# Side-chain replacements in a minibinder against ribosomal protein L29

The site on 50S ribosomal protein L29 from Geomicrobium sp. JCM 19039 posed a mixed chemical problem: helices bearing hydrophobic side chains among charged ones lay beside a short strand offering backbone hydrogen bonds. An 80-residue minibinder had to cover the nonpolar surface while accommodating the charges. All structures and outcomes here were computed, so they are predictions of binding rather than measurements.

Target: MMIGLLINEKEEVELRDLLYYEWQLLERRLQSEDVSGLSLRAVEEKRDVIRALYKRMERKELIRSYMK

Starting binder: MVRITFEDGSTLDIPSSASPRLAMPALAVYLVAQIASNEDSEAARSLARSFARRARERAREEGVEEELEEILERIRRGLS

Predicted starting complex, target first:
Amino acid sequence: MMIGLLINEKEEVELRDLLYYEWQLLERRLQSEDVSGLSLRAVEEKRDVIRALYKRMERKELIRSYMK
Amino acid sequence: MVRITFEDGSTLDIPSSASPRLAMPALAVYLVAQIASNEDSEAARSLARSFARRARERAREEGVEEELEEILERIRRGLS
């Protein structure tokens, strides 16, 4: 199990943007298509996972700190 | 530098000099590992596989595919 991530500020921005992008991509899929019955739940669950991860990253709960 | 610390005390370091070509793949690999460790569900595993696939595609474009595969293997062992 991974227990820590140490990155600089530029890498932190990239990580946050990657999480946000993936979260928004799944939200868009849920809103615009095509997703039917059983597949709908699978996409919703993925969106919920990435949203929770983004929120934890945003609050810096996953990153311990290094900043130099 | 991207440093990932595993529960067994080992670390994985990607130095800043290598970071421009590995930064995106390494960050994606980190996300895969965090997703897998936080959820034991098919949705989490599916998302982790999607991130791993995207990381491989980017690493191929950047010419660092072998380096990424070593990182993925180390992360997979750290999750076991």
């Amino acid at each position: 199990m991974m227990i820590g991530l140490l990155i600089n500020e530029k890498e932190e921005v990239e990580l946050r943007d990657l999480l946000y992008y993936e979260w928004q991509l799944l939200e868009r899929r849920l809103q615009s298509e095509d997703v039917s019955g059983l597949s709908l739940r699978a996409v919703e669950e993925k969106r919920d996972v990435i949203r929770a991860l983004y929120k934890r990253m945003e609050r810096k709960e996953l990153i311990r700190s290094y900043m130099k | 530098m991207v440093r990932i610390t595993f529960e067994d005390g080992s670390t994985l370091d990607i130095p800043s000099s290598a970071s421009p070509r590995l930064a995106m793949p390494a960050l994606a690999v980190y996300l895969v590992a965090q997703i897998a460790s936080n959820e034991d569900s098919e949705a989490a595993r599916s998302l982790a596989r999607s991130f791993a696939r995207r990381a491989r595609e980017r690493a191929r474009e950047e010419g660092v595919e072998e380096e990424l595969e070593e990182i993925l293997e180390r992360i997979r062992r750290g999750l076991s």

Every replacement was made in the binder. Each round was built on and compared with the running best, initially the starting design.

## The binder's helices

Round 1 changed alanine 43 to glutamine, where the second helix met target Glu45 and Lys46. This was predicted to destabilize the complex greatly. No reliable binding mode emerged, suggesting little room for a longer side chain.

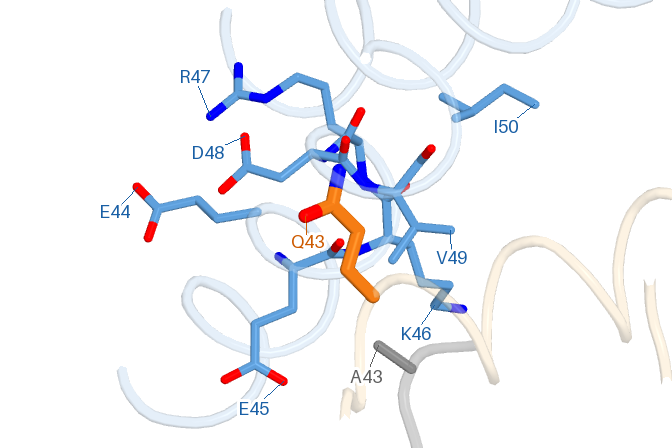
Alanine 43 to glutamine, overlaid on the earlier pose near target Glu45 and Lys46, with the old side chain gray, the new one orange and target residues blue. Only one of the repeated predictions is pictured each time, with dashes for its possible hydrogen bonds; the text counts only contacts that most of the models share.

In round 2, glutamate 39 to leucine removed an acid resting against target Val49. The predicted effect was neutral. The leucine found no lasting partner, so the original contact seemed dispensable.

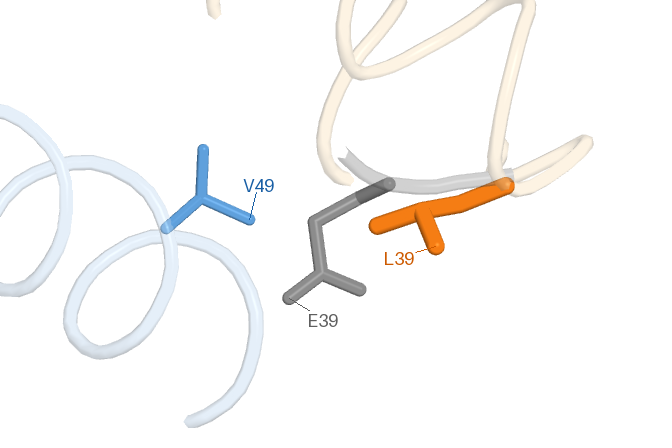
Glutamate 39 to leucine, with target Val49.

Round 3 combined alanine 33 to leucine, glutamate 39 to alanine and leucine 47 to phenylalanine. Ala33 had touched target Met2, Glu39 had touched Val49, and Leu47 had lain against Glu22, Val49 and Ile50. The set was predicted to diminish binding sharply. Its placement was uncertain; crowding at 33 or 47 was plausible but untested separately here.

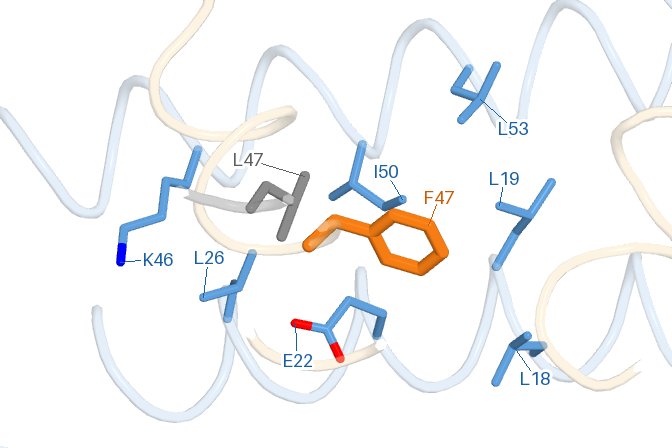
Leucine 47 to phenylalanine, overlaid on the earlier pose near target Glu22 and Ile50.

Round 4 tested alanine 33 to arginine, in the first helix against target Met2. The predicted effect was strongly negative. The model found no dependable arrangement, perhaps because a long, charged side chain fitted poorly beside the methionine.

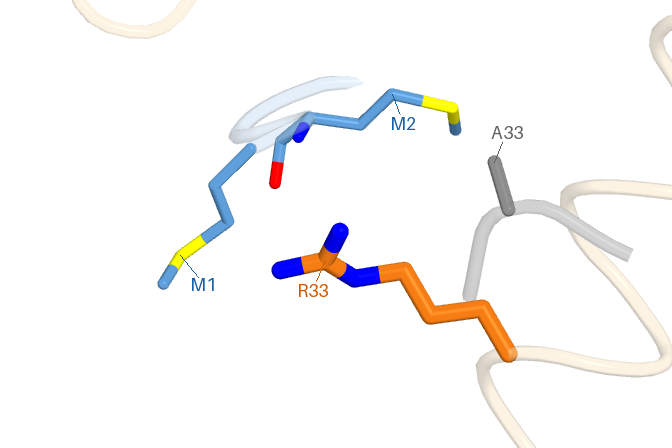
Alanine 33 to arginine, overlaid on the earlier pose near target Met1 and Met2.

Alanine 43 to proline, in round 5, again altered the contact with target Glu45 and Lys46. It was predicted to destabilize the complex. Proline retained only Glu45, and binder Leu47 lost target Glu22. Like glutamine, it may have been too bulky, and its ring could also have strained the helix.

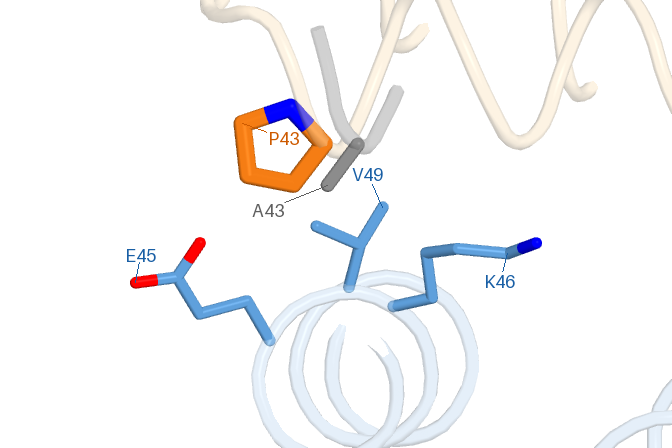
Alanine 43 to proline, with target Glu45, Lys46 and Val49.

Round 6 changed tyrosine 30 to arginine, removing a first-helix ring that lay on target Met2 and Leu5. A large loss of binding was predicted. No convincing complex formed, possibly because a charge was costly on this hydrophobic patch.

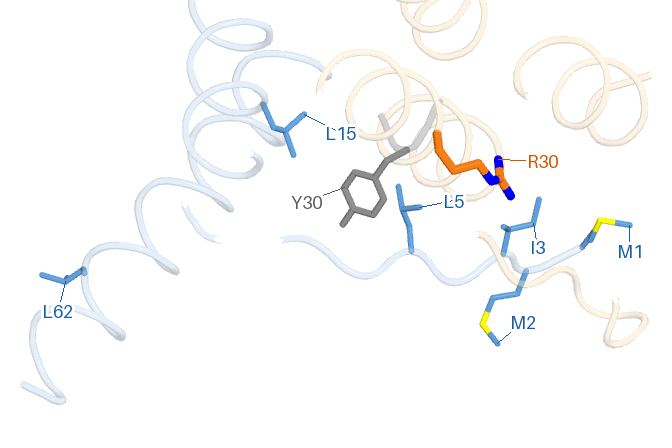
Tyrosine 30 to arginine, with target Met2 and Leu5.

Serine 37 to proline, in round 7, affected a first-helix residue that only grazed target Met1. Predicted binding was essentially unchanged. Proline made no persistent contact, consistent with a peripheral position.

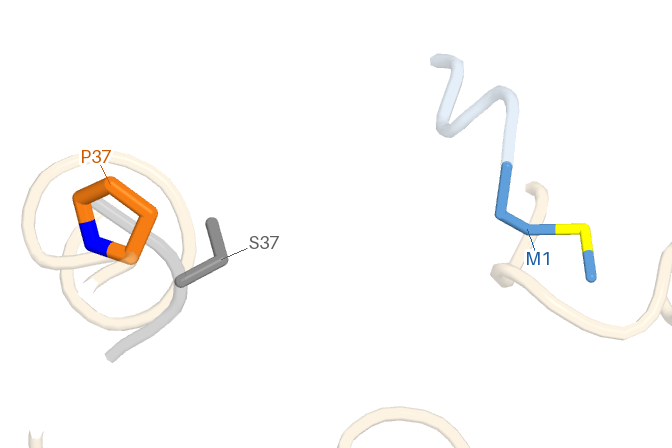
Serine 37 to proline, with target Met1.

Round 8 joined tyrosine 30 to aspartate, alanine 33 to serine and alanine 43 to glutamate. The first two residues had touched target Met2, the tyrosine also Leu5, and the third Glu45 and Lys46. Together they were predicted to destabilize the complex severely. No pose was trustworthy. Charge at 30 and bulk at 43 were both suspects, though neither was isolated.

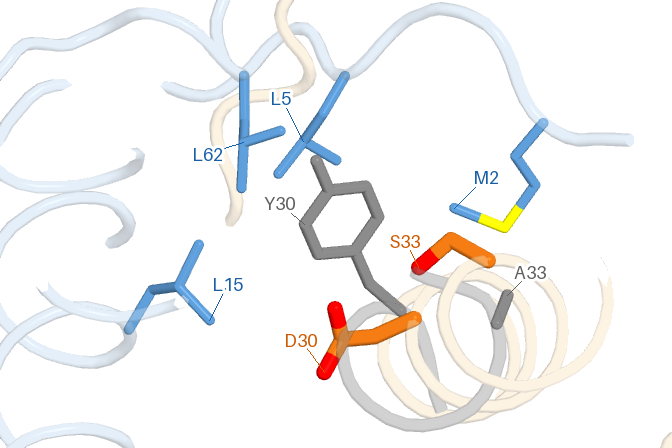
Tyrosine 30 to aspartate and alanine 33 to serine, overlaid on the earlier pose near target Met2 and Leu5.

Round 9 introduced proline 25 to threonine, valine 32 to leucine and serine 46 to glutamine. Only the serine had a steady contact, a hydrogen bond to target Lys46. The combination was predicted to boost binding and became the running best. Leu32 reached target Leu53, Gln46 both bonded to and lay along Lys46, and Thr25 brushed Leu18. Binder Arg21 also gained a salt bridge to target Glu14. Longer side chains may have filled gaps, but the credit could not be divided.

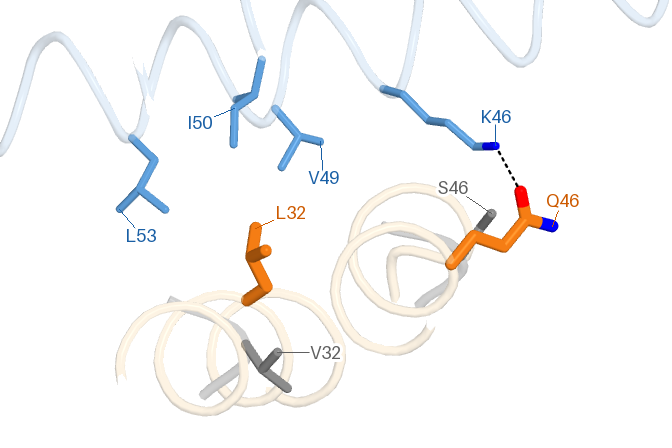
Serine 46 to glutamine and valine 32 to leucine, with target Lys46 and Leu53.

## The loop and the flanking helical contacts

Round 10 paired glutamate 7 to aspartate with threonine 25 to tyrosine. Glu7, in a loop, had touched target Met1 and Ile3 and bonded to the Met1 backbone; Thr25 had skimmed Leu18. The predicted effect was negligible. Asp7 added a hydrogen bond to Met1 but lost Ile3, while Tyr25 settled on Leu18, so gains and losses may have cancelled.

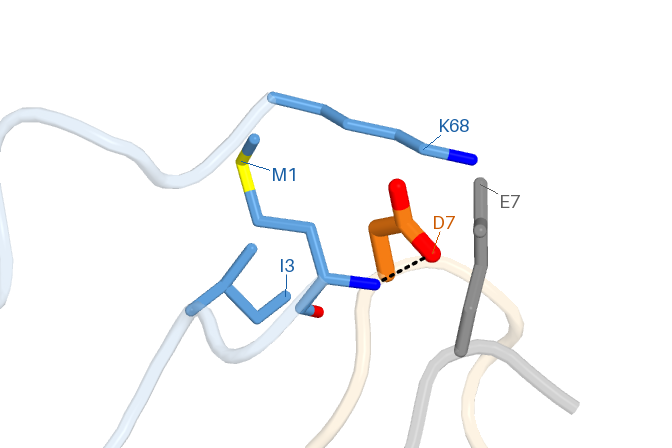
Glutamate 7 to aspartate, with target Met1 and Ile3.

In round 11, alanine 44 to glutamine accompanied glutamine 46 to tyrosine. The alanine had lightly touched target Val49, and the glutamine had bonded to Lys46. The pair was predicted to diminish binding greatly. Docking became unreliable, perhaps through crowding at 44, although the replacements were not separated.

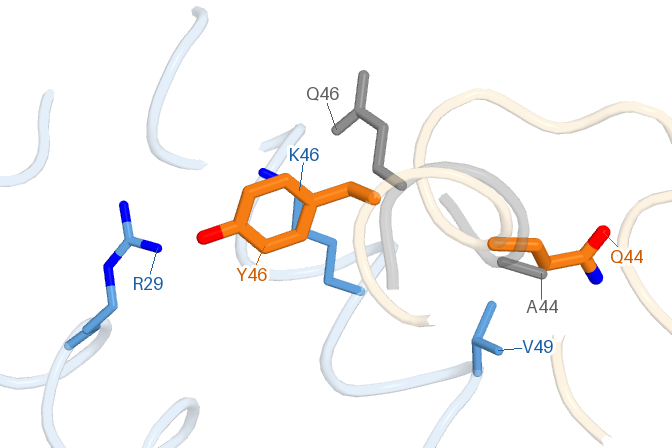
Glutamine 46 to tyrosine and alanine 44 to glutamine, with target Lys46 and Val49.

Round 12 changed asparagine 38 to glutamate, at a first-helix position without a steady partner. Predicted stability stayed about level. Glu38 reached target Met1, a terminal residue perhaps too mobile to add much.

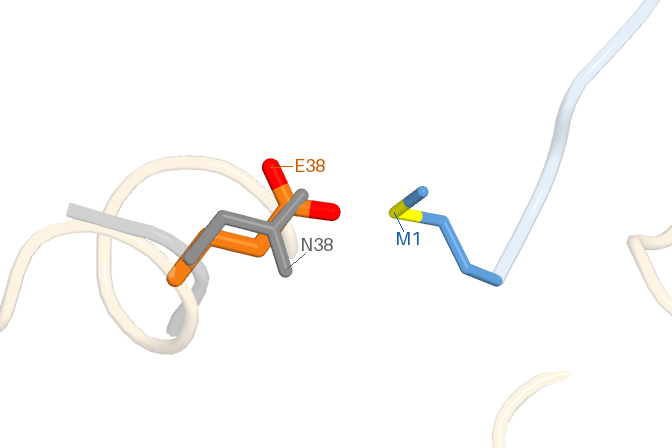
Asparagine 38 to glutamate, with target Met1.

Phenylalanine 51 to lysine, in round 13, removed a second-helix ring lying against target Glu22. The predicted effect was heavily negative. Although lysine could in principle pair with glutamate, no credible pose resulted, suggesting that the ring's nonpolar bulk supported the interface or the binder's fold.

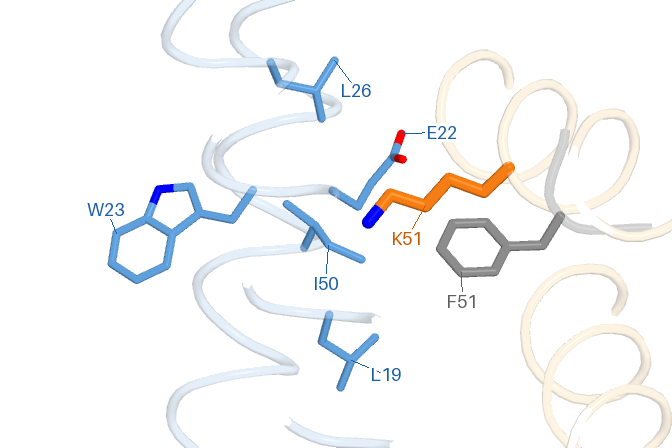
Phenylalanine 51 to lysine, overlaid on the earlier pose near target Leu19, Glu22 and Ile50.

Round 14 combined proline 20 to tyrosine and glutamine 34 to methionine. The proline had just reached target Glu14, and the glutamine Met1 and Met2. Little change in binding was predicted. Tyr20 met Lys10 and Glu11, and Met34 met Met2, contacts possibly too exposed to matter.

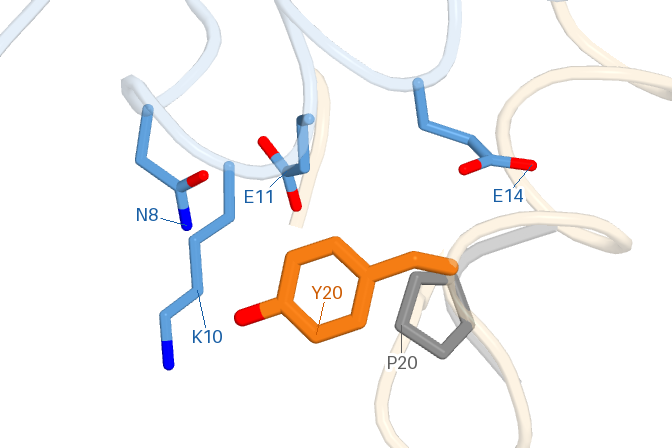
Proline 20 to tyrosine, with target Lys10, Glu11 and Glu14.

## The target strand and its surroundings

Round 15 made leucine 27 to valine, where the first helix rested on target Leu5. This was predicted to stabilize the complex and was carried forward. Val27 touched both Leu5 and Leu15, and binder Leu31 also reached Leu5. The shorter side chain probably let the helix seat more closely, despite lost backbone bonds to target Met1 and Ile3.

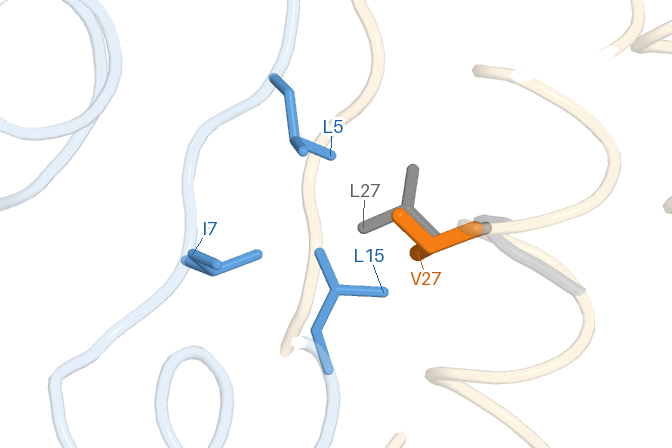
Leucine 27 to valine, with target Leu5, Ile7 and Leu15.

Round 16 brought glutamate 7 to proline and tyrosine 30 to alanine. By then Glu7 had no steady partner, and Tyr30 only grazed target Gly4. The predicted effect was positive, making this the running best. Pro7 lay on target Met1, Ala30 brushed Ile3, and binder Gln34 gained a hydrogen bond to the Met1 backbone and contact with Met2. Removing the ring without adding charge may have made room for the target's N-terminus, though proline could equally have contributed.

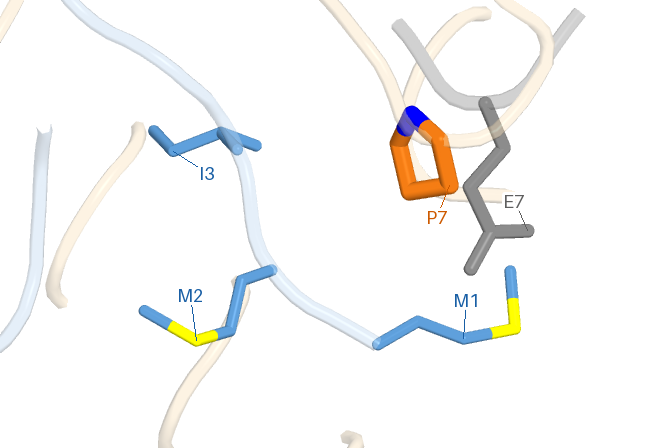
Glutamate 7 to proline, with target Met1, Met2 and Ile3.

Threonine 5 to valine, in round 17, altered a strand residue whose backbone bonded to target Gly4. It was predicted neither to boost nor to diminish binding. Valine kept that bond and added packing on Gly4, suggesting that the backbone pairing mattered more than the hydroxyl.

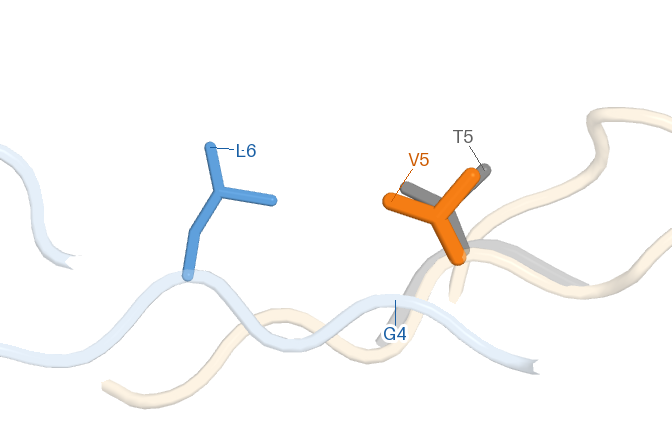
Threonine 5 to valine, with target Gly4 and Leu6.

## The second helix and the strand border

Round 18 changed glutamine 46 to phenylalanine, replacing the hydrogen-bond partner of target Lys46. The predicted effect was again neutral. The ring lay along the lysine, so the bond appeared dispensable, and aromatic bulk at 46 was unlikely by itself to explain round 11.

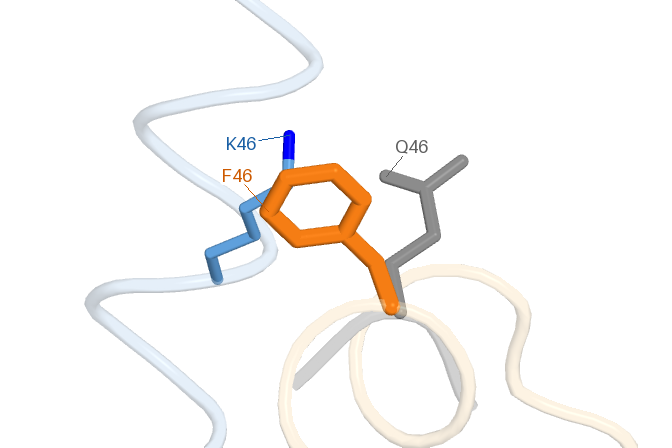
Glutamine 46 to phenylalanine, with target Lys46.

Round 19 combined valine 2 to lysine, valine 27 to isoleucine and alanine 30 to leucine. Val2 had touched target Ile7 and Glu11, Val27 had touched Leu5 and Leu15, and Ala30 had skimmed Ile3. The set was predicted to diminish binding. Lys2 formed a salt bridge with Glu11 but lost Ile7, Ile27 lost Leu15, and Leu30 found no steady partner. The backbone bond from binder Arg3 to target Leu6 also disappeared. The salt bridge apparently could not offset poorer packing and pairing, though no single replacement could be blamed.

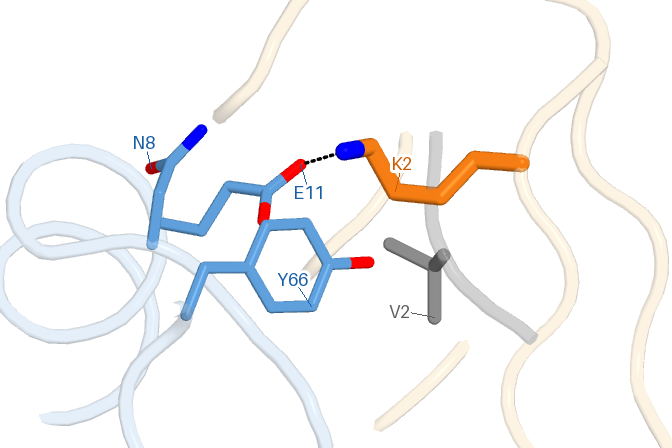
Valine 2 to lysine, with the old binder overlaid on the new pose near target Asn8, Glu11 and Tyr66.

## What the target wants from a binder

The overall best design came from round 16 and carried Pro7, Thr25, Val27, Ala30, Leu32 and Gln46. It was predicted to bind far better than the start, with a confidently modelled interface.

Final binder: MVRITFPDGSTLDIPSSASPRLAMTAVAVALLAQIASNEDSEAARQLARSFARRARERAREEGVEEELEEILERIRRGLS

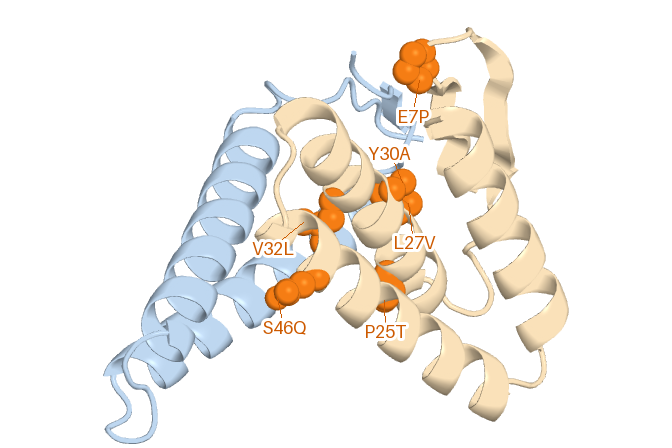
The final complex, with the target pale blue, the binder pale orange and side chains differing from the start as orange spheres.

The predictions favored a binder strand paired through residues 3 and 5 with target Leu6 and Gly4, beside a closely fitted hydrophobic helix. Valine at 27 suited target Leu5 and Leu15, while binder Leu31, Leu32 and Ile35 covered Leu53, and Leu47 covered Val49 and Ile50. Binder Arg21 and Arg54 supplied salt bridges to target Glu14 and Glu22, though neither was varied. Proline at 7 and alanine at 30 were favored as a pair, and position 46 accepted glutamine or phenylalanine against target Lys46.

The predictions also favored keeping alanine at 33 and 43 and phenylalanine at 51. They argued against charge at 30, 33 or 51 and larger side chains at 43, and gave little reward for extra contacts at the interface's rim.